# Side-chain mutations in a nanobody against a secreted Kutzneria protein

An arginine on one strand of the target, a secreted protein from Kutzneria, met an aromatic ring, an acidic side chain and a lysine of the starting nanobody all at once. Around it lay threonines and aliphatic residues, mixed with charges of both signs. Every structure and binding outcome described here was computed rather than measured.

Target sequence: MNAPDTREPAVIVLLPVPDERLPSGPIWTFLDGHSDGVTVVSRPADRQVVLDARALATEGTQAVLRFTPRTTRAVAAALLAAADHIEQQETR

Starting nanobody: QVQLQESGGGLVQSGGSLRLSCAASRNNFSFYIMGWYRQAPGNQRELVASIIGGSRTNYVDSVKGRFTISRDIAENTVYLQMNSLNPEDTAVYYCKGFVYGDDEFEDYWGKGTQVTVSS

The two are predicted to dock like this:
């Protein structure tokens, strides 16, 4: 049997325009309020999305993750859910 | 192996201006993000300004309105225009480049250029 239906309402977001289109694929960068960043690269040839989280503000820590398209979609959904959860708390 | 080289540092009186330049040693090596950092004696090296691609800029609060980062893609050069300098801006200024190449993210640093602001 299917799991109970606990889906939240769908969220529609506009997809961002890439900062550049590299030979490997498009690339986006997002900065937080402390000039640290997440850079996302789509790599069709490898069937991977590459995510690089790094401190731009200081020399530092870097994490590079490589996801399948399926895992990428799951992470994106979790990010949307987390953002929505915060905003729901703010309206209570 | 690409190298970054800063120039344009020097001694300037408070209220003055300097323009820093940073050029890459190879022109066919395009950086995705470039930035300027500074390190005063006894401090950690810290971000001053960055530019993503050709146009998206970011500045730390202490330099907003006084410093401008810009880039000449054709010359493969990044600049930092520094106006209204004060003694707290005294530091070694470093250029940094960030690239996504053959399936790797790479950082490149320049050698630094001294900026000294006298009162």

That arginine was target R54, and its binder neighbours were F98, D107 and K96. Numbering is sequential along each chain and follows no antibody scheme. Residues belong to the binder unless labelled as the target's. Each mutant was compared with the parent sequence, the best design up to that point.

## F to W at position 105

The F to W mutant was predicted to bind more strongly, and it became the parent sequence. In CDR3, F105 had rested against target T39, V41, V50, D52 and V64. Tryptophan gave up the valines, reached target R54 and hydrogen-bonded to target D52. Its indole NH, a donor that phenylalanine lacks, may have helped in this background.

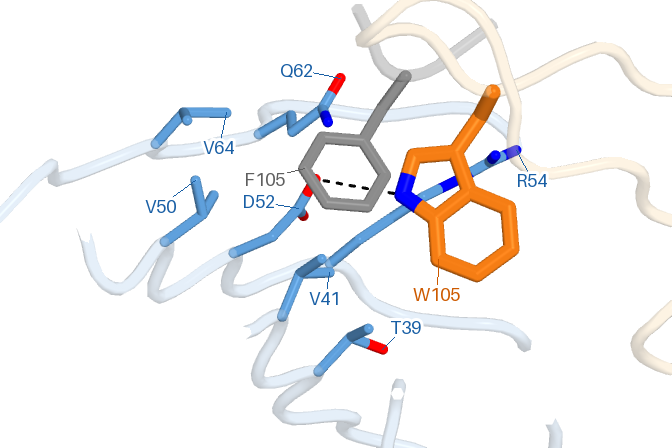
F to W at position 105 near target T39, D52 and R54, with the old side chain gray, the new one orange and target residues blue. Here and below, any dashes link polar atoms that lie close in one sampled model; the discussion ignores those that don't recur across predictions.

## S to G at position 50, F to Y at 98, D to E at 103 and D to R at 107

The computed binding call for this combination was a large loss. R107 paired with target E59 but faced target R54 with a like charge, where aspartate had formed a salt bridge. E103 still paired with target R43, Y98 hydrogen-bonded to the backbone of target L56, and G50 made no lasting contact. The charge reversal was a plausible cause, but was not tested alone.

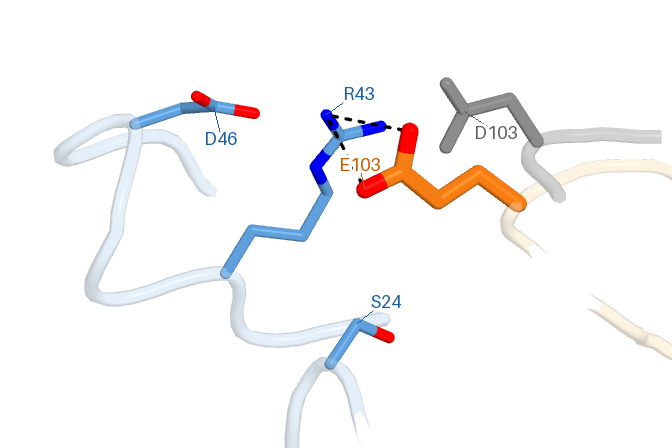
D to E at position 103, with target S24, R43 and D46.

## Y to R at position 100

Introduced into CDR3, Y to R was a neutral change for predicted binding and was not kept. Tyrosine had lain against target I27, V41 and D52. Arginine retained target I27 and formed a salt bridge with target D52, which perhaps offset the lost valine contact.

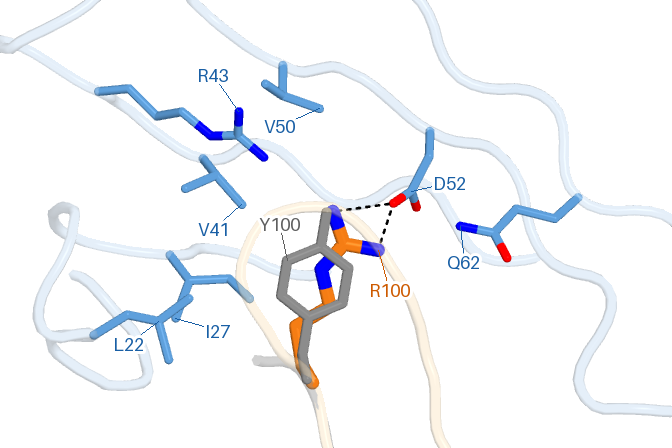
Y to R at position 100, with target I27, V41 and D52.

## Y to P at position 32

With Y to P in CDR1, the nanobody was expected to be a far looser partner. Y32 had contacted target D19, E20, I27 and T29, hydrogen-bonding to the threonine's side chain and backbone. The mutant could not be placed reliably on the target. Proline removed both ring and hydroxyl, and may also have distorted the loop.

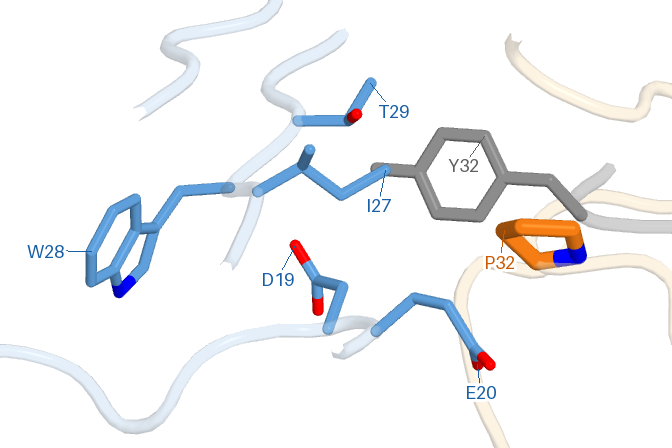
Y to P at position 32, with target D19, E20, I27 and T29.

## Y to F at position 32, N to H at 58, Y to F at 100 and D to P at 107

These mutations brought a steep decline in predicted binding and left the binding mode uncertain. Both tyrosines lost their hydroxyls, position 107 lost the charge that paired with target R54, and the side chain against target L31 changed. No single mutation could be blamed.

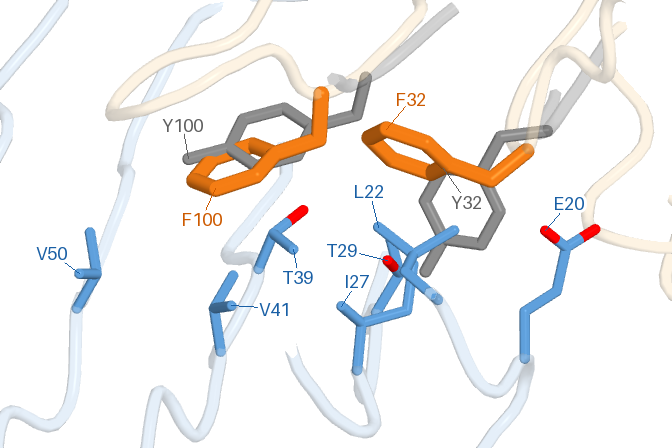
Y to F at positions 32 and 100, with target E20, I27, T29 and V41.

## Y to L at position 32, S to N at 50, G to A at 53 and Y to S at 100

This mutant was classified as strongly reducing predicted affinity, and it gave no dependable complex. S50 and G53 had only grazed the target, whereas both tyrosines had lain against target I27 and nearby strand residues. Losing the rings seemed the likelier cause.

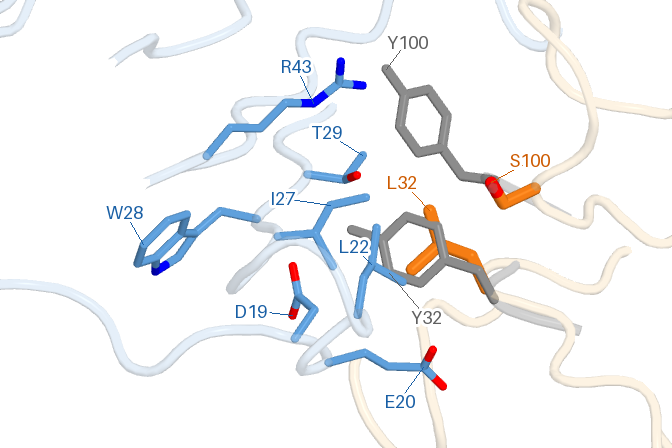
Y to L at position 32 and Y to S at 100, overlaid on the earlier design's pose, with target D19, I27 and T29.

## S to H at position 30

The S to H mutant probably bound more strongly, according to the prediction, and H30 joined W105 in the parent sequence. Serine had made no stable contact from CDR1. The longer histidine lay against target E20 and hydrogen-bonded to it, a plausible source of the gain. Elsewhere, D61 came into contact with target H34.

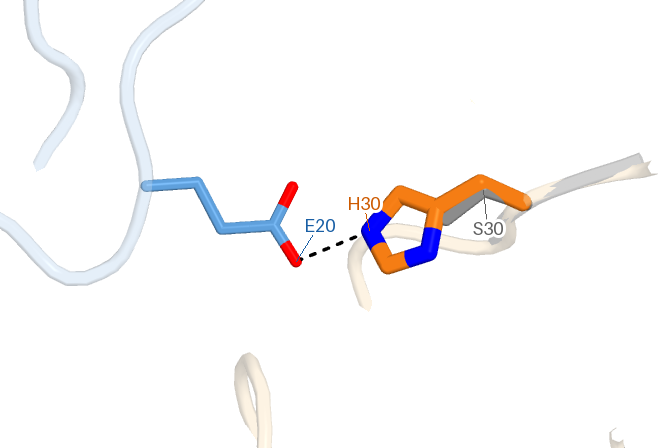
S to H at position 30, with target E20.

## F to V at position 29, H to N at 30, F to Q at 98 and W to F at 105

The modelled binding call for this set was a loss. N30 kept the hydrogen bond to target E20 without histidine's packing, and Q98 only skimmed target L56, where the ring had rested. F105 lacked tryptophan's hydrogen bond to target D52, and Y100 lost one to the same residue. Position 29 stayed clear of the target. Several small losses may have added up.

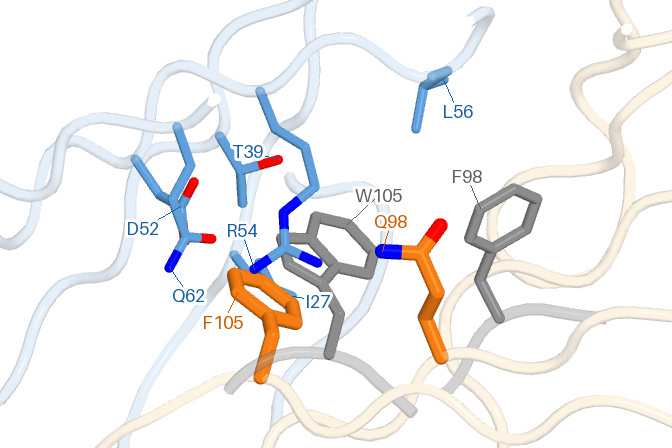
W to F at position 105 and F to Q at 98, with target T39, D52, R54 and L56.

## G to L at position 53, R to H at 56, Y to R at 59 and D to E at 103

Together, these mutations were a major setback for predicted binding. R56 had formed a salt bridge with target D19 and a hydrogen bond to the backbone of target T29. H56 made neither, and R59 took over both, suggesting that CDR2 had shifted. S55 gained hydrogen bonds to target D19 and E20, but H30 left target E20 and N58 left target L31. E103 preserved the aspartate's contacts.

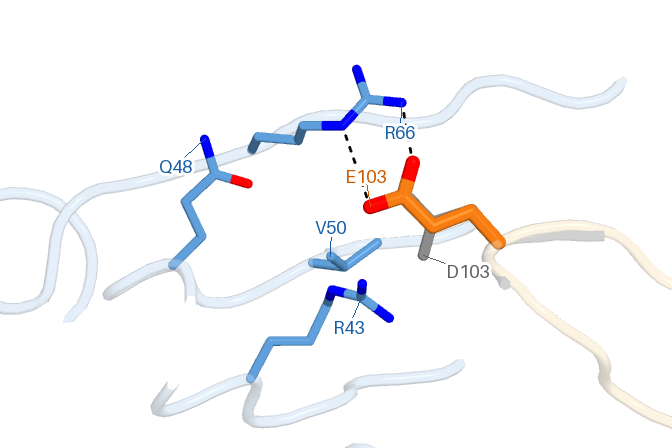
D to E at position 103, with target R43, V50 and R66.

## H to N at position 30, N to H at 58, D to G at 102 and W to F at 105

So altered, the nanobody was modelled as a much looser partner. N30 lost hold of target E20, and F105 exchanged the hydrogen bond to target D52 and contact with target R54 for contact with target V41 and V50. New hydrogen bonds from H58 to target S35 and from the G102 backbone to target R43 apparently did not compensate.

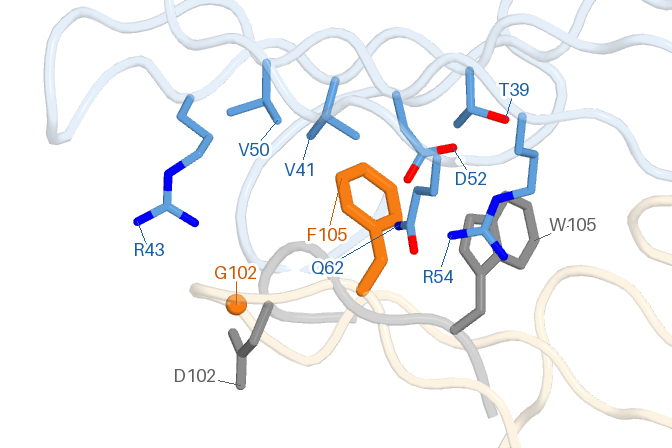
W to F at position 105 and D to G at 102, with target V41, R43 and D52.

## Y to F at position 32, K to Q at 96, Y to T at 100 and D to S at 103

Introducing this set gave a sharp decline in computed binding, with no trustworthy placement on the target. Q96 removed a positive charge near target R54. Any benefit was presumably outweighed by loss of the Y32 hydroxyl, the Y100 ring or the D103 salt bridges to target R43 and R66.

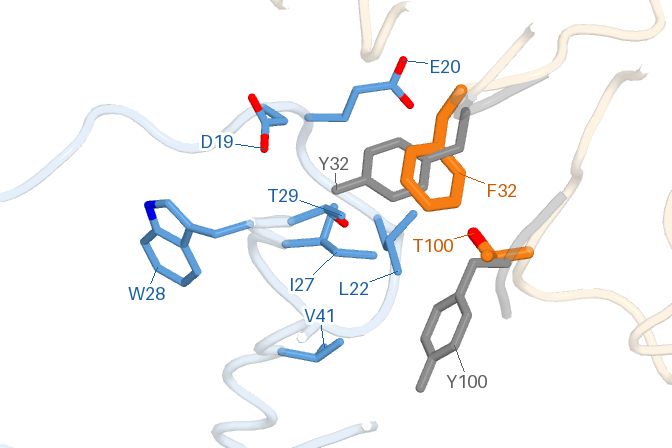
Y to F at position 32 and Y to T at 100, overlaid on the earlier design's pose, with target I27, T29 and V41.

## I to M at position 33, G to S at 53, S to R at 55 and W to F at 105

This mutant was classified as enhancing predicted affinity and became the parent sequence, retaining H30. Marginal contacts grew firmer: flexible M33 settled against target T29 and L56, and S53 hydrogen-bonded to the backbone of target D19. R55 only brushed that aspartate, while F105 lay against target T39, D52 and V64.

Y32 moved from target D19 and E20 to touch target T39 and hydrogen-bond to target R54, and Y100 gained a hydrogen bond to target R43. The improvement could not be assigned to any one mutation.

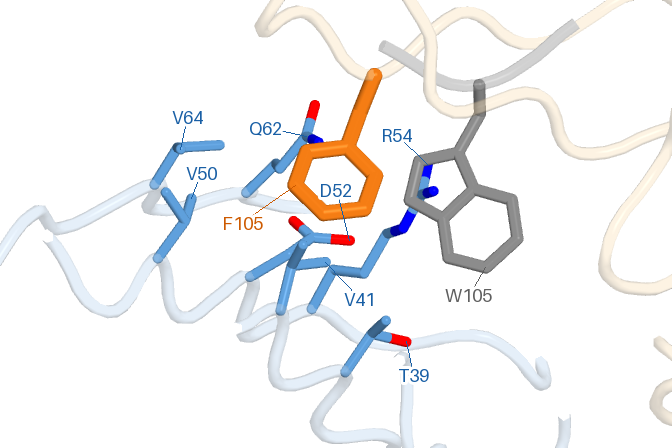
W to F at position 105, with target T39, D52 and V64.

## S to V at position 50, F to K at 98, Y to L at 100 and D to W at 107

This mutant was predicted to bind far less strongly, and its orientation was unresolved. It put a positive charge where F98 had met target R54 and L56, and removed the acid paired with that arginine. Both changes probably suited the site poorly. Leucine also could not reproduce the Y100 hydrogen bond to target R43.

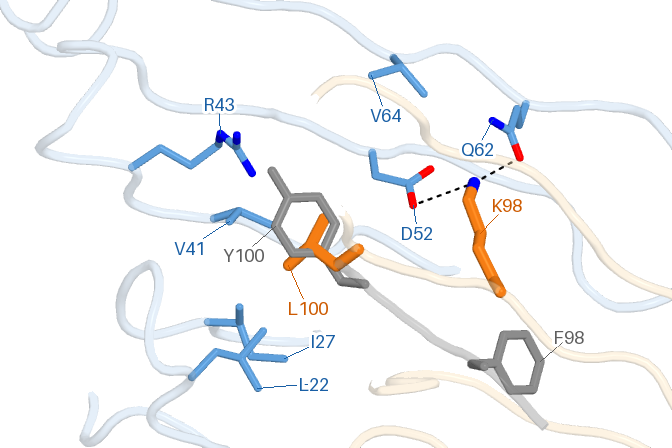
Y to L at position 100 and F to K at 98, with target L22, V41 and R43.

## N to L at position 58

The predicted binding call for N to L was a large loss. Both side chains touched target L31, so the local contact did not explain it. Further away, Y32 returned from target T39 and R54 to target D19 and E20, and M33 lost target T29, suggesting a wider disturbance of the fit.

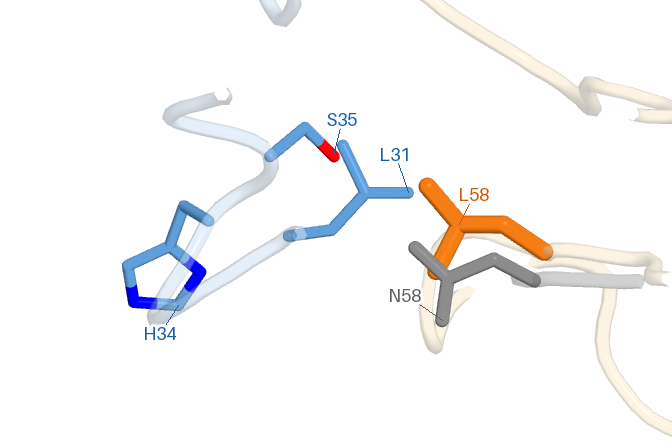
N to L at position 58, with target L31, H34 and S35.

## R to Y at position 56, Y to F at 59, F to N at 98 and Y to A at 100

In this binder, the combination was a severe setback for modelled binding, and no credible complex emerged. It removed the charge paired with target D19, the ring against target R54 and L56, and the ring against target L22 and V41. Any of these may have mattered more than Y59, which had made no persistent contact.

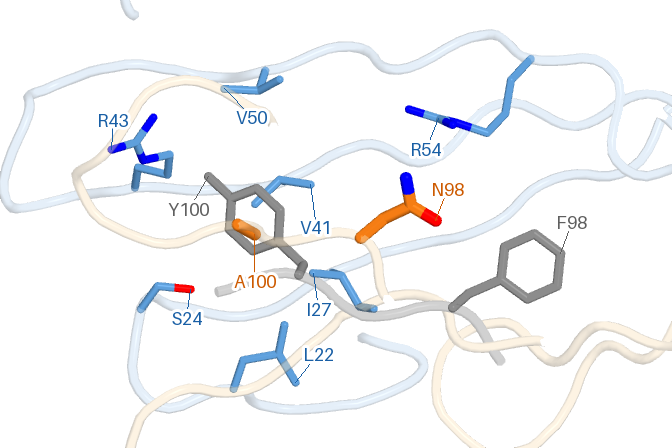
Y to A at position 100 and F to N at 98, with target L22, V41, R43 and R54.

## R to K at position 56

With R to K in CDR2, the nanobody was expected to be a looser partner. Lysine kept both the salt bridge to target D19 and the hydrogen bond to the backbone of target T29. However, Y32 left target T39 and R54, and S53 lost its packing against target D19. Arginine's broad guanidinium group may have supported the surrounding geometry in a way that charge alone did not.

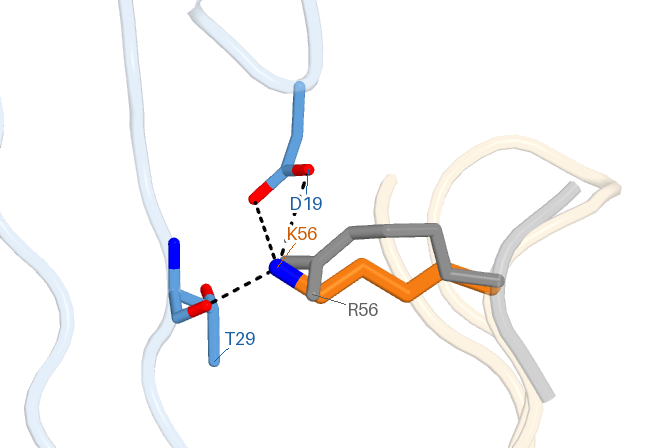
R to K at position 56, with target D19 and T29.

## F to Y at position 105

Introducing F to Y produced a large decline in predicted binding. The ring kept target V64 but left target T39 and D52 for target Q62, and Y32, M33 and Y100 each lost packing. A new salt bridge from D102 to target R43 did not rescue the mutant. Unlike tryptophan's NH, the hydroxyl made no hydrogen bond to target D52, and it may have displaced the ring.

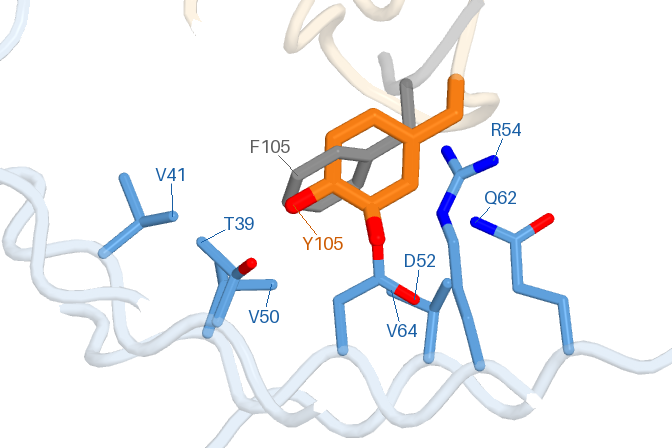
F to Y at position 105, with target T39, D52, Q62 and V64.

## N to H at position 58

The N to H mutant was classified as neutral for predicted affinity and was not carried forward. Histidine retained the contact with target L31 and added a hydrogen bond to target S35, without evident benefit. Set beside the leucine result, this suggested a preference for a polar side chain here.

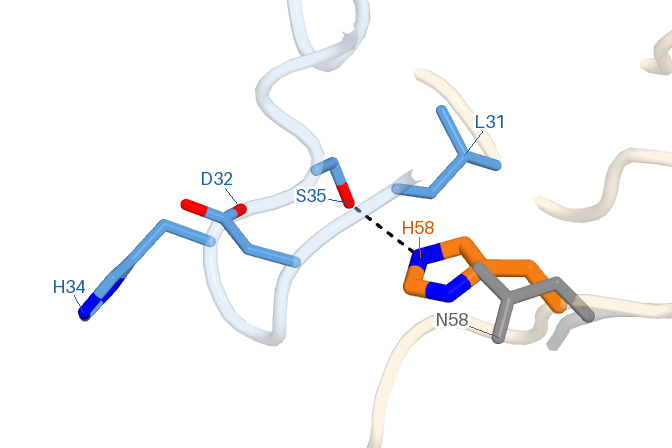
N to H at position 58, with target L31 and S35.

## S to K at position 53

The S to K mutant was computed to bind much less strongly. Lysine lost serine's hydrogen bond to the backbone of target D19 and lay against target E20 without forming a salt bridge. Y32 again left target T39 and R54, and M33 lost target T29. Despite the acidic surroundings, a long cationic side chain seemed to fit poorly.

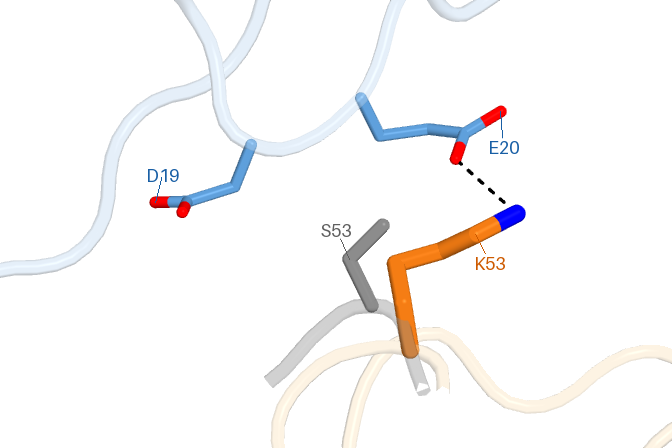
S to K at position 53, with target D19 and E20.

## S to H at position 30, I to M at 33, G to S at 53 and S to R at 55

The best design carried these mutations, with position 105 back at its original phenylalanine. It was predicted to bind far better than the starting nanobody, although confidence in its modelled interface was moderate.

Final sequence: QVQLQESGGGLVQSGGSLRLSCAASRNNFHFYMMGWYRQAPGNQRELVASIISGRRTNYVDSVKGRFTISRDIAENTVYLQMNSLNPEDTAVYYCKGFVYGDDEFEDYWGKGTQVTVSS

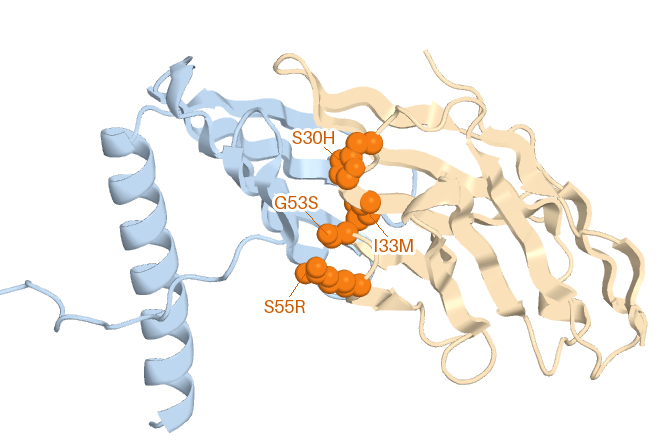
The whole final complex, with the target pale blue, the binder pale orange and side chains that differ from the start as orange spheres.

The predictions favored aromatic residues at binder positions 32, 98, 100 and 105, spread over the target's strands. Position 105 accepted phenylalanine or tryptophan, and position 100 tolerated arginine in an earlier parent sequence. The favored design set D103 against target R43 and R66, D107 against target R54, and R56 against target D19, although the acids were never mutated alone. Near target D19 and E20, the predictions preferred histidine at 30 and a small serine at 53, the latter introduced alongside M33 and R55. Position 58 suited asparagine or histidine. Framework residues Y37, R45, L47 and W109 met the target loop from L56 to E59 and were not varied.

The predictions argued against proline at 32, lysine at 53 or 56, leucine at 58 and tyrosine at 105. They also disfavored combinations that stripped several interface rings or placed additional positive charge beside target R54.